The target is the bacterial potassium binding protein Kbp.

Target sequence (residues named without a prefix): MSNEEGIAGGAGMEGAAGGAGKTERTYVVQSGDTLSKIAKQYYGDANKYMDIFNANKDKLSDPDKIQVGQELIIP

Starting antibody Fv (heavy chain H:, light chain L:, each numbered sequentially): VH: EVQLQQSGTVLARPGASVKMSCEASGYTFTNDYFHWLKKRPGQGLEWIGTIDPDDGDTSYNQRFKGKAKLTAVTSTSTAYMELSSLTNEDSAVYYCTRLNFALRSDPQETYWGQGTTLTVSS VL: DIQMTQTTSSLSASLGDRVTISCRASQDIRKYVTWYQQKPDGTVKLLIYYASILASGVPSRFSGSGSGTDYSLTISNLEQEDVANYFCQQSFSYPYTFGGGTKLEIK

Here is the predicted structure of the unmutated complex.
Amino acid sequence: MSNEEGIAGGAGMEGAAGGAGKTERTYVVQSGDTLSKIAKQYYGDANKYMDIFNANKDKLSDPDKIQVGQELIIP
Amino acid sequence: EVQLQQSGTVLARPGASVKMSCEASGYTFTNDYFHWLKKRPGQGLEWIGTIDPDDGDTSYNQRFKGKAKLTAVTSTSTAYMELSSLTNEDSAVYYCTRLNFALRSDPQETYWGQGTTLTVSS
Amino acid sequence: DIQMTQTTSSLSASLGDRVTISCRASQDIRKYVTWYQQKPDGTVKLLIYYASILASGVPSRFSGSGSGTDYSLTISNLEQEDVANYFCQQSFSYPYTFGGGTKLEIK
């Protein structure tokens, strides 16, 4: 699974795109993933996992309960 | 019970380096990120950086890049911070924390070490 | 860096009161705000994350609100155990930054 956005070095850069475009990017959960790791990968900031959680409330009731193979919207 | 036990008070001279430790117990060490914070009298808390103990990945406050180096050793469940090229400005209390908002686990708990006091004097 | 400002550094109230502690960010932080309670013995407890989500085990008399740059923590029906320092923290942008704290005392 390739990362479509560069991973920031963490300091001072926020790659989150508020009001994401019409075509949603998605990520299929892999073994060992957490929302925080996915947020780090896409936004360079693990704390932004709430952006992902809020975009997937139709599938997720708990930020810690993701399953391998789930397709998540990455806003 | 989760506990973060930090190493003891350090007295150091300018130009030296110090490595302080934070030993975790009461949970699986690799389940959470560790954060390091700096507190000087009369000033607010400063975030130094974060380490994922599972793979060693770090994020640093730009102000502490080159000053602080974060590492973790899973076999002893211990996170470390090394501060180099010490100056009087590095005199502070340093906390390791498990801040549960950038996490693999339930974001409902936080744990803070008791603090390590560093005094740098000529 | 995003500055987090708590303009009230100390606050005195009576048992049973309702108090509100404010935290203002220097820019929009999209609810990425966490509230902590630091007891006099130095222990720190998470109260609220993401501006308004109550952490597990925290009494419902604590609540958080706000959006944009303005956030608040409300404590209703004050109890003696609420004597503490309360501070906010933003996690919207690196570096994460903290408010200066508000010390709450019971008369």

All structures and outcomes here are computed predictions, with no experimental confirmation.

## Trial 1

H:Asp57Ile/L:Arg30Thr was a probable wash for binding, so the parent sequence stayed. H:Asp57 in CDR-H2 lost its salt bridge to Lys40, and L:Arg30 in CDR-L1 lost both its bridge to Asp51 and its like-charge encounter with Lys48. The pose shifted, and H:Asp52 paired with Lys40, perhaps compensating.

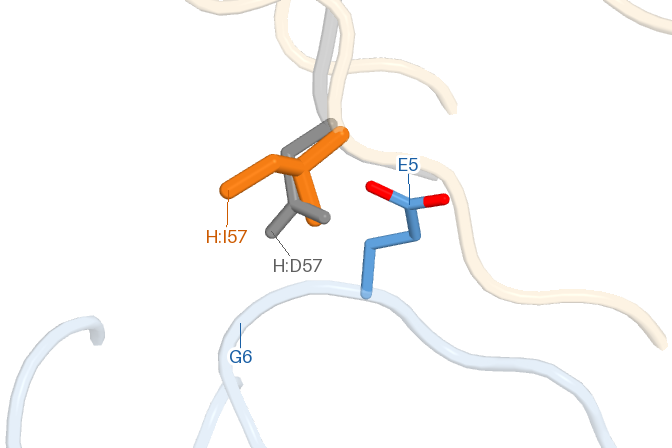
H:Asp57Ile with target Glu5 and Gly6, the old binder laid onto the new pose (old side chain gray, new orange, target blue). Only one of the repeated predictions is pictured each time, with dashes for its possible hydrogen bonds; only those that persist from model to model count as bonds in the text.

## Trial 2

H:Leu103Pro/L:Tyr94Thr was predicted to be neutral for binding and was not kept. In CDR-H3, proline settled against Ser36, Tyr49 and Asp64, where leucine had only grazed the target. In CDR-L3, the shorter threonine gave up tyrosine's contact with Asp45. Gain and loss may have cancelled.

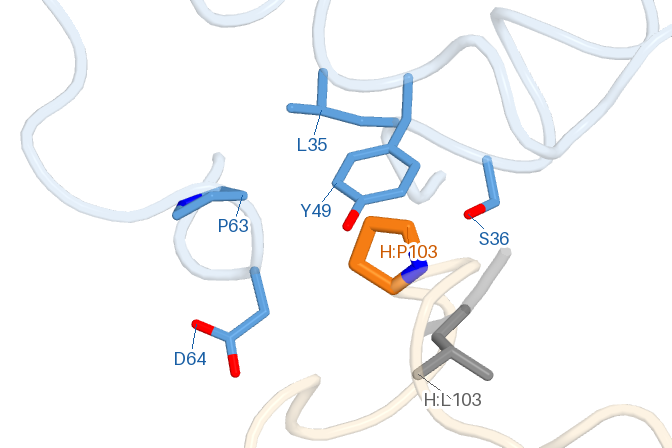
H:Leu103Pro with target Ser36, Tyr49 and Asp64.

## Trial 3

H:Phe101Tyr/L:Tyr32Ser left a weaker predicted binder, with no reliable pose, and was dropped. H:Phe101 in CDR-H3 had only brushed Asn47 and Tyr49. L:Tyr32 in CDR-L1 had lain against Lys48, Met50 and Asp51, hydrogen bonding to Asp51. Serine retains a hydroxyl but probably lacks the reach to replace it.

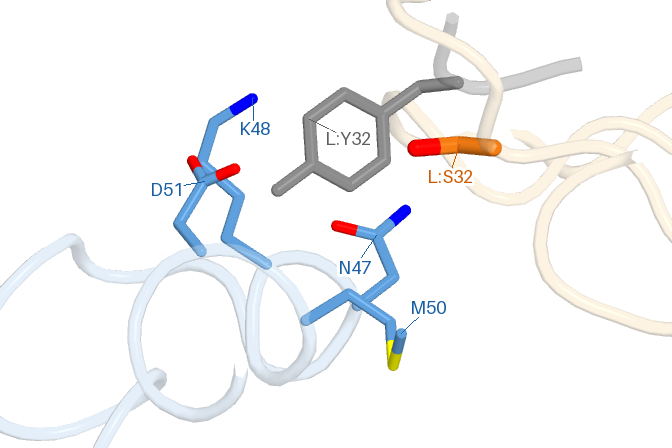
L:Tyr32Ser with target Lys48, Met50 and Asp51.

## Trial 4

The H:Ser59Gly/L:Tyr32Leu variant was predicted to bind less tightly than the parent sequence and was discarded. Its placement was uncertain. H:Ser59 in CDR-H2 had been marginal to Lys40, making L:Tyr32 the likelier loss: leucine offers a greasy surface but no side-chain hydrogen bond for Asp51.

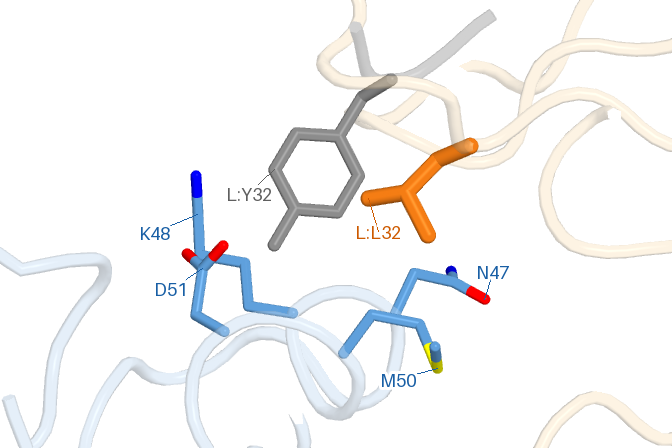
L:Tyr32Leu with target Lys48, Met50 and Asp51.

## Trial 5

H:Ala102Leu/L:Phe92Glu showed better predicted binding and became the parent sequence. In CDR-H3, leucine reached Asp64, whereas alanine had only skimmed Ser36. In CDR-L3, glutamate lost phenylalanine's packing against Lys48 but kept the backbone hydrogen bond. An acid plausibly suits that lysine, though neither edit was tested alone.

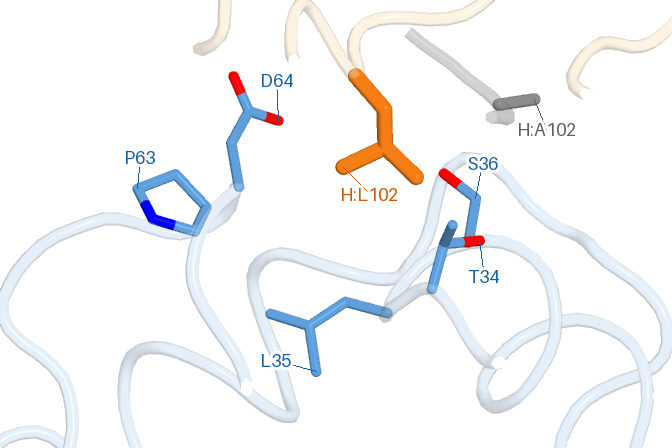
H:Ala102Leu with target Ser36, Pro63 and Asp64, the old binder laid onto the new pose.

## Trial 6

L:Glu92Phe/L:Tyr94Thr was a probable impairment, gave no dependable pose and was rejected. It removed the acid beside Lys48 and the ring against Asp45. Since L:Thr94 had been tolerated in trial 2, this hinted that L:Glu92 mattered, although the backgrounds differed.

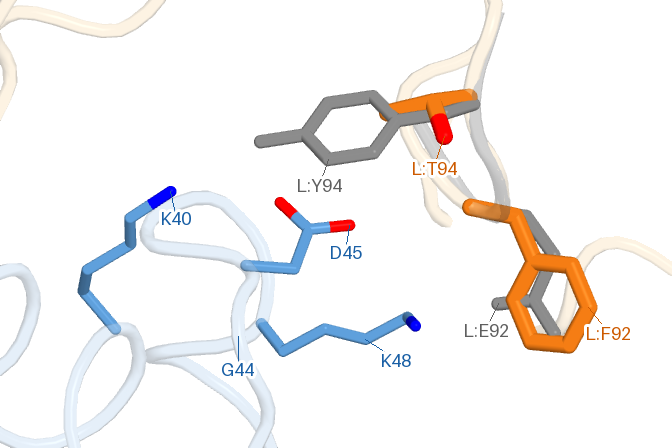
L:Glu92Phe/L:Tyr94Thr with target Gly44, Asp45 and Lys48.

## Trial 7

L:Tyr50His/L:Ser91Thr was predicted to be neutral, and the parent sequence stood. Histidine in CDR-L2 preserved the contact with Met50 but lost the hydrogen bond to Asn54. Threonine in CDR-L3 added hydrogen bonds to Asn47, possibly balancing that loss.

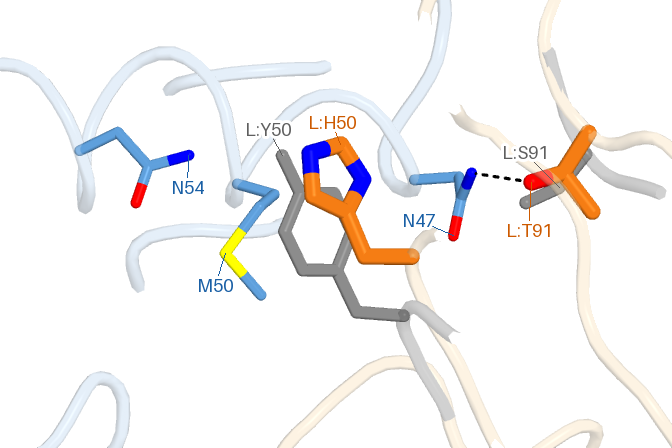
L:Tyr50His/L:Ser91Thr with target Asn47, Met50 and Asn54.

## Trial 8

H:Leu102Asp/L:Tyr96Arg left an about equally good binder in the prediction and was not adopted. Aspartate gave up leucine's contact with Asp64. In CDR-L3, arginine traded hydrogen bonds to Asp45 and Asn47 for a salt bridge to Asp45, whose benefit may have been offset by nearby Lys48.

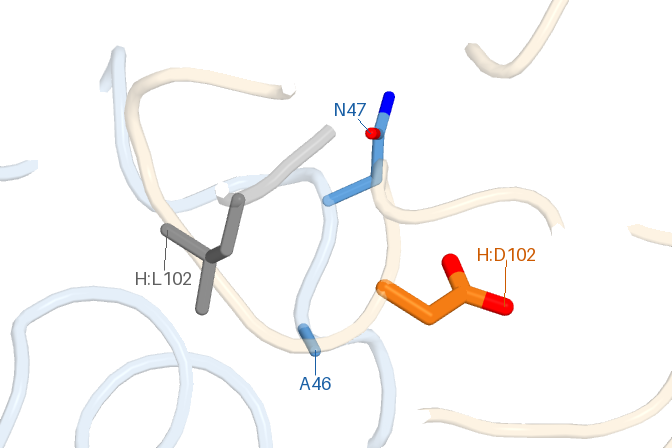
H:Leu102Asp with target Ala46 and Asn47, the old binder laid onto the new pose.

## Trial 9

The L:Arg30Ser/L:Tyr32Gln variant was predicted to bind far less tightly and was dropped. It could not be placed with confidence. Both original residues had held Asp51, so it probably lost that grip. Glutamine can hydrogen bond but has no flat ring to lay against Lys48 and Met50.

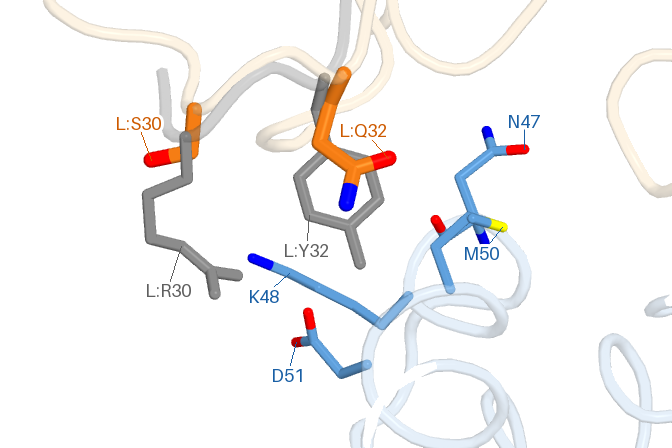
L:Arg30Ser/L:Tyr32Gln with target Lys48, Met50 and Asp51.

## Trial 10

H:Tyr33Pro/L:Tyr50Leu showed poorer predicted binding, with no trustworthy pose, and was discarded. H:Tyr33 in CDR-H1 had rested on Ala46, and L:Tyr50 had engaged Met50 and Asn54. Losing either ring could have been responsible, and proline may also have distorted its loop.

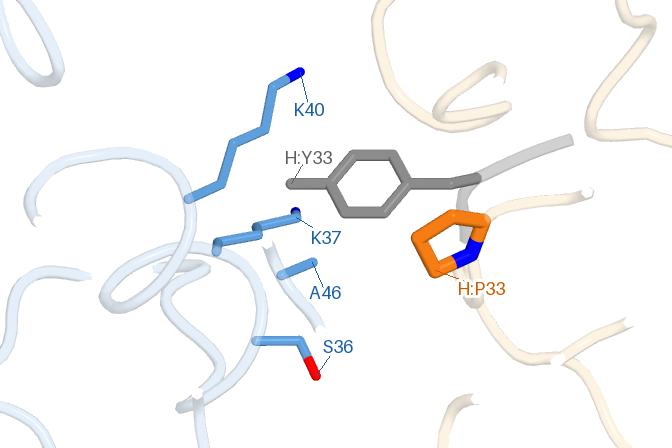
H:Tyr33Pro with target Ser36, Lys37, Lys40 and Ala46.

## Trial 11

H:Phe101Tyr/L:Tyr32Met was a probable large impairment and was rejected, its pose unresolved. In this parent sequence, H:Phe101 lay against Asn47 and Tyr49, where an added hydroxyl might not fit. Methionine, flexible and nonpolar, could not be expected to reproduce L:Tyr32's hydrogen bonding to Asp51.

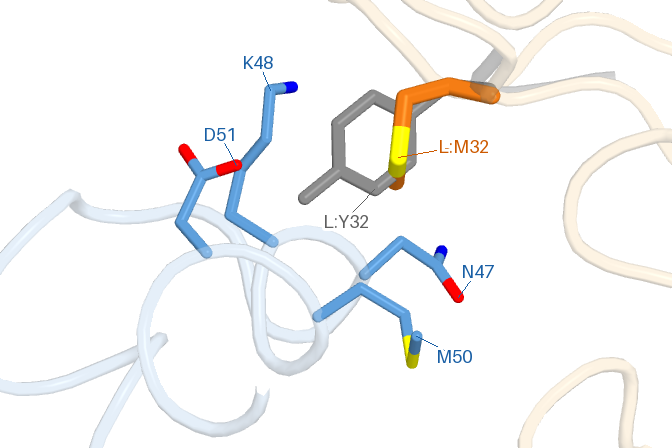
L:Tyr32Met with target Lys48, Met50 and Asp51, the variant laid onto the earlier design's pose.

## Trial 12

L:Tyr32Arg/L:Tyr50Glu was predicted to be strongly detrimental to binding and was not kept. No convincing pose emerged. Both tyrosines had contacted Met50, and charged replacements probably suited that hydrophobic side chain poorly, even though arginine might in principle pair with Asp51.

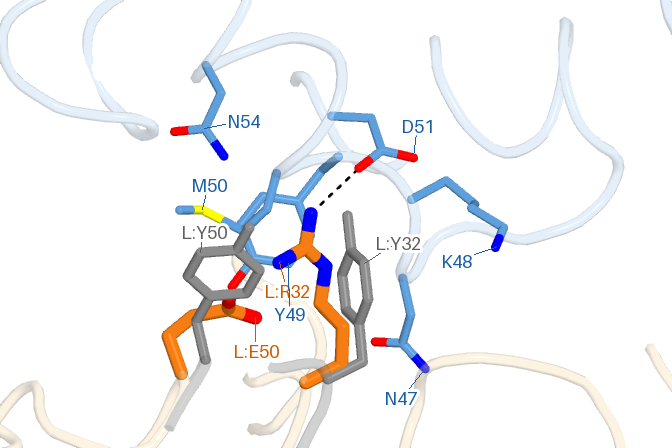
L:Tyr32Arg/L:Tyr50Glu with target Lys48, Met50, Asp51 and Asn54.

## Trial 13

H:Tyr33Trp/H:Gln108Glu left a much stronger predicted binder and became the parent sequence. Where tyrosine had met only Ala46, the broader tryptophan also covered Ser36, Lys37 and Lys40. H:Asp52 and H:Asp55 gained salt bridges to Lys40. H:108 in CDR-H3 made no lasting contact before or after, so tryptophan was the likelier cause, though it was not isolated.

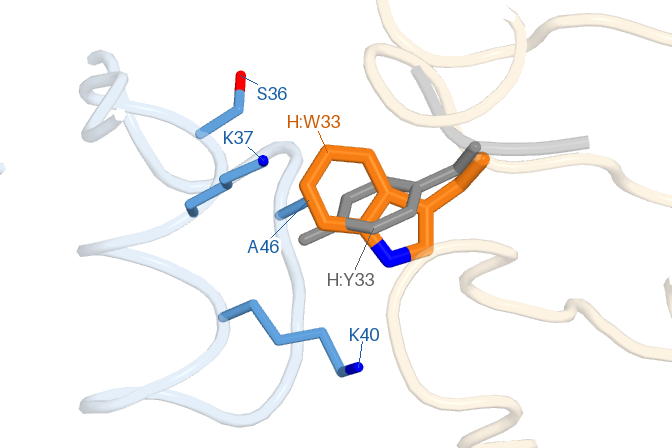
H:Tyr33Trp with target Ser36, Lys37, Lys40 and Ala46.

## Trial 14

The H:Asp54Tyr/L:Tyr49Met variant was predicted to bind less tightly and was dropped. H:Asp54 in CDR-H2 lost its salt bridge to Lys37, and framework L:Tyr49 lost a faint contact with the target's own Tyr49. That bridge had vanished without net cost in trial 1, so the contacts offered only a partial explanation.

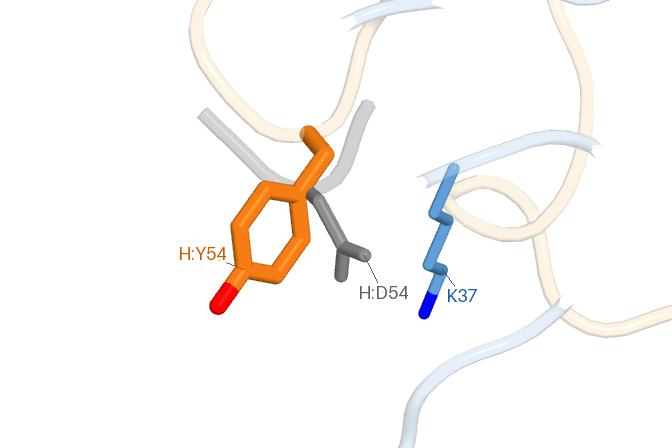
H:Asp54Tyr with target Lys37.

## Trial 15

H:Leu102Gly/H:Leu103Gly showed better predicted binding and became the parent sequence. H:102 gave up most of its packing against Ser36, Tyr49, Pro63 and Asp64, but the H:Gly103 backbone formed hydrogen bonds to Ser36 and Asp64, and H:Arg104 gained one to Asn47. Small, flexible glycines probably let CDR-H3 approach more closely.

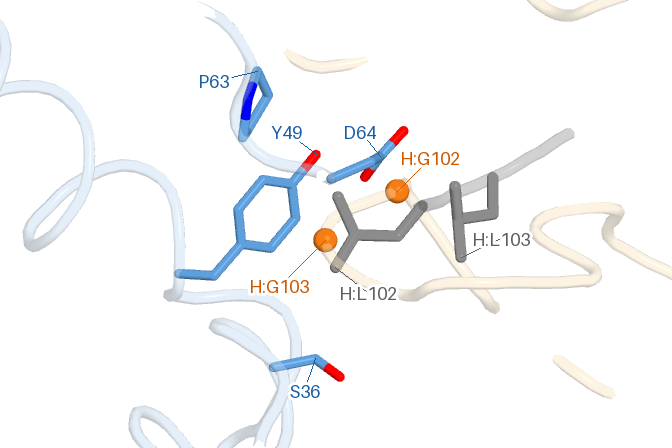
H:Leu102Gly/H:Leu103Gly with target Ser36, Tyr49, Pro63 and Asp64.

## Trial 16

H:Asp52Tyr/L:Arg30Ile was a probable large impairment, lacked a credible pose and was rejected. It removed the salt bridges from H:Asp52 in CDR-H2 to Lys40 and from L:Arg30 to Asp51. Because L:Arg30 had been replaceable in trial 1, exchanging the acid for a bulky neutral ring was the likelier problem.

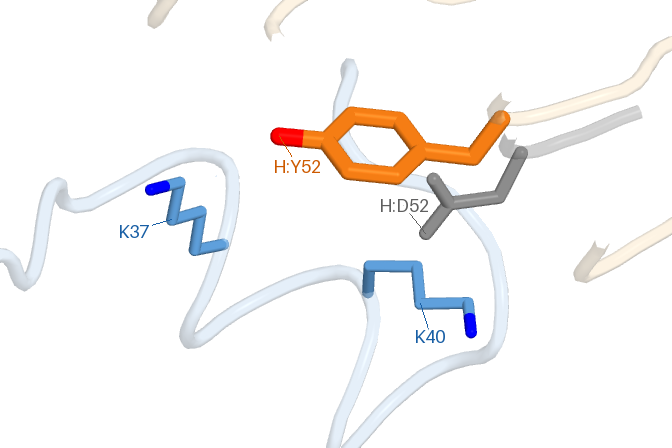
H:Asp52Tyr with target Lys37 and Lys40, the variant laid onto the earlier design's pose.

## Final design

The best design came from trial 15 and carried H:Tyr33Trp/H:Ala102Gly/H:Leu103Gly/H:Gln108Glu/L:Phe92Glu. It was predicted to bind far better than the starting antibody, with a confidently modelled interface.

Final sequence: VH: EVQLQQSGTVLARPGASVKMSCEASGYTFTNDWFHWLKKRPGQGLEWIGTIDPDDGDTSYNQRFKGKAKLTAVTSTSTAYMELSSLTNEDSAVYYCTRLNFGGRSDPEETYWGQGTTLTVSS VL: DIQMTQTTSSLSASLGDRVTISCRASQDIRKYVTWYQQKPDGTVKLLIYYASILASGVPSRFSGSGSGTDYSLTISNLEQEDVANYFCQQSESYPYTFGGGTKLEIK

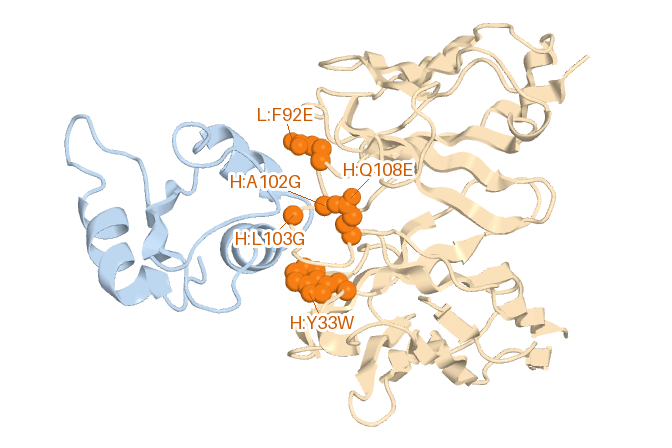
The whole final complex, with the target pale blue, the binder pale orange and side chains that differ from the start as orange spheres.

## What the target wants

The predictions favored aromatic rings on both chains. L:Tyr32 combined packing against Lys48, Met50 and Asp51 with hydrogen bonding, and every variant replacing it fared worse, though always alongside another edit. H:Trp33 supplied a broad surface over Lys40, Asp45 and Ala46. At L:50, tyrosine or histidine maintained contact with Met50.

Acids were favored opposite the target's lysines. In the final model, H:Asp52, H:Asp55 and H:Asp57 surrounded helical Lys40, and L:Glu92 formed a salt bridge to Lys48. In CDR-H3, glycines at H:102 and H:103 were preferred to leucines, with the backbone bonding to Ser36 and Asp64. L:Tyr94 and L:Tyr96 met the Asp45 loop, but each was replaceable in one pairing.

The predictions argued against removing the rings at L:32 and H:33, putting charges against Met50, or exchanging H:Asp52 or H:Asp54 for tyrosine. A new salt bridge or additional hydrogen bonds did not always improve predicted binding when other contacts were surrendered.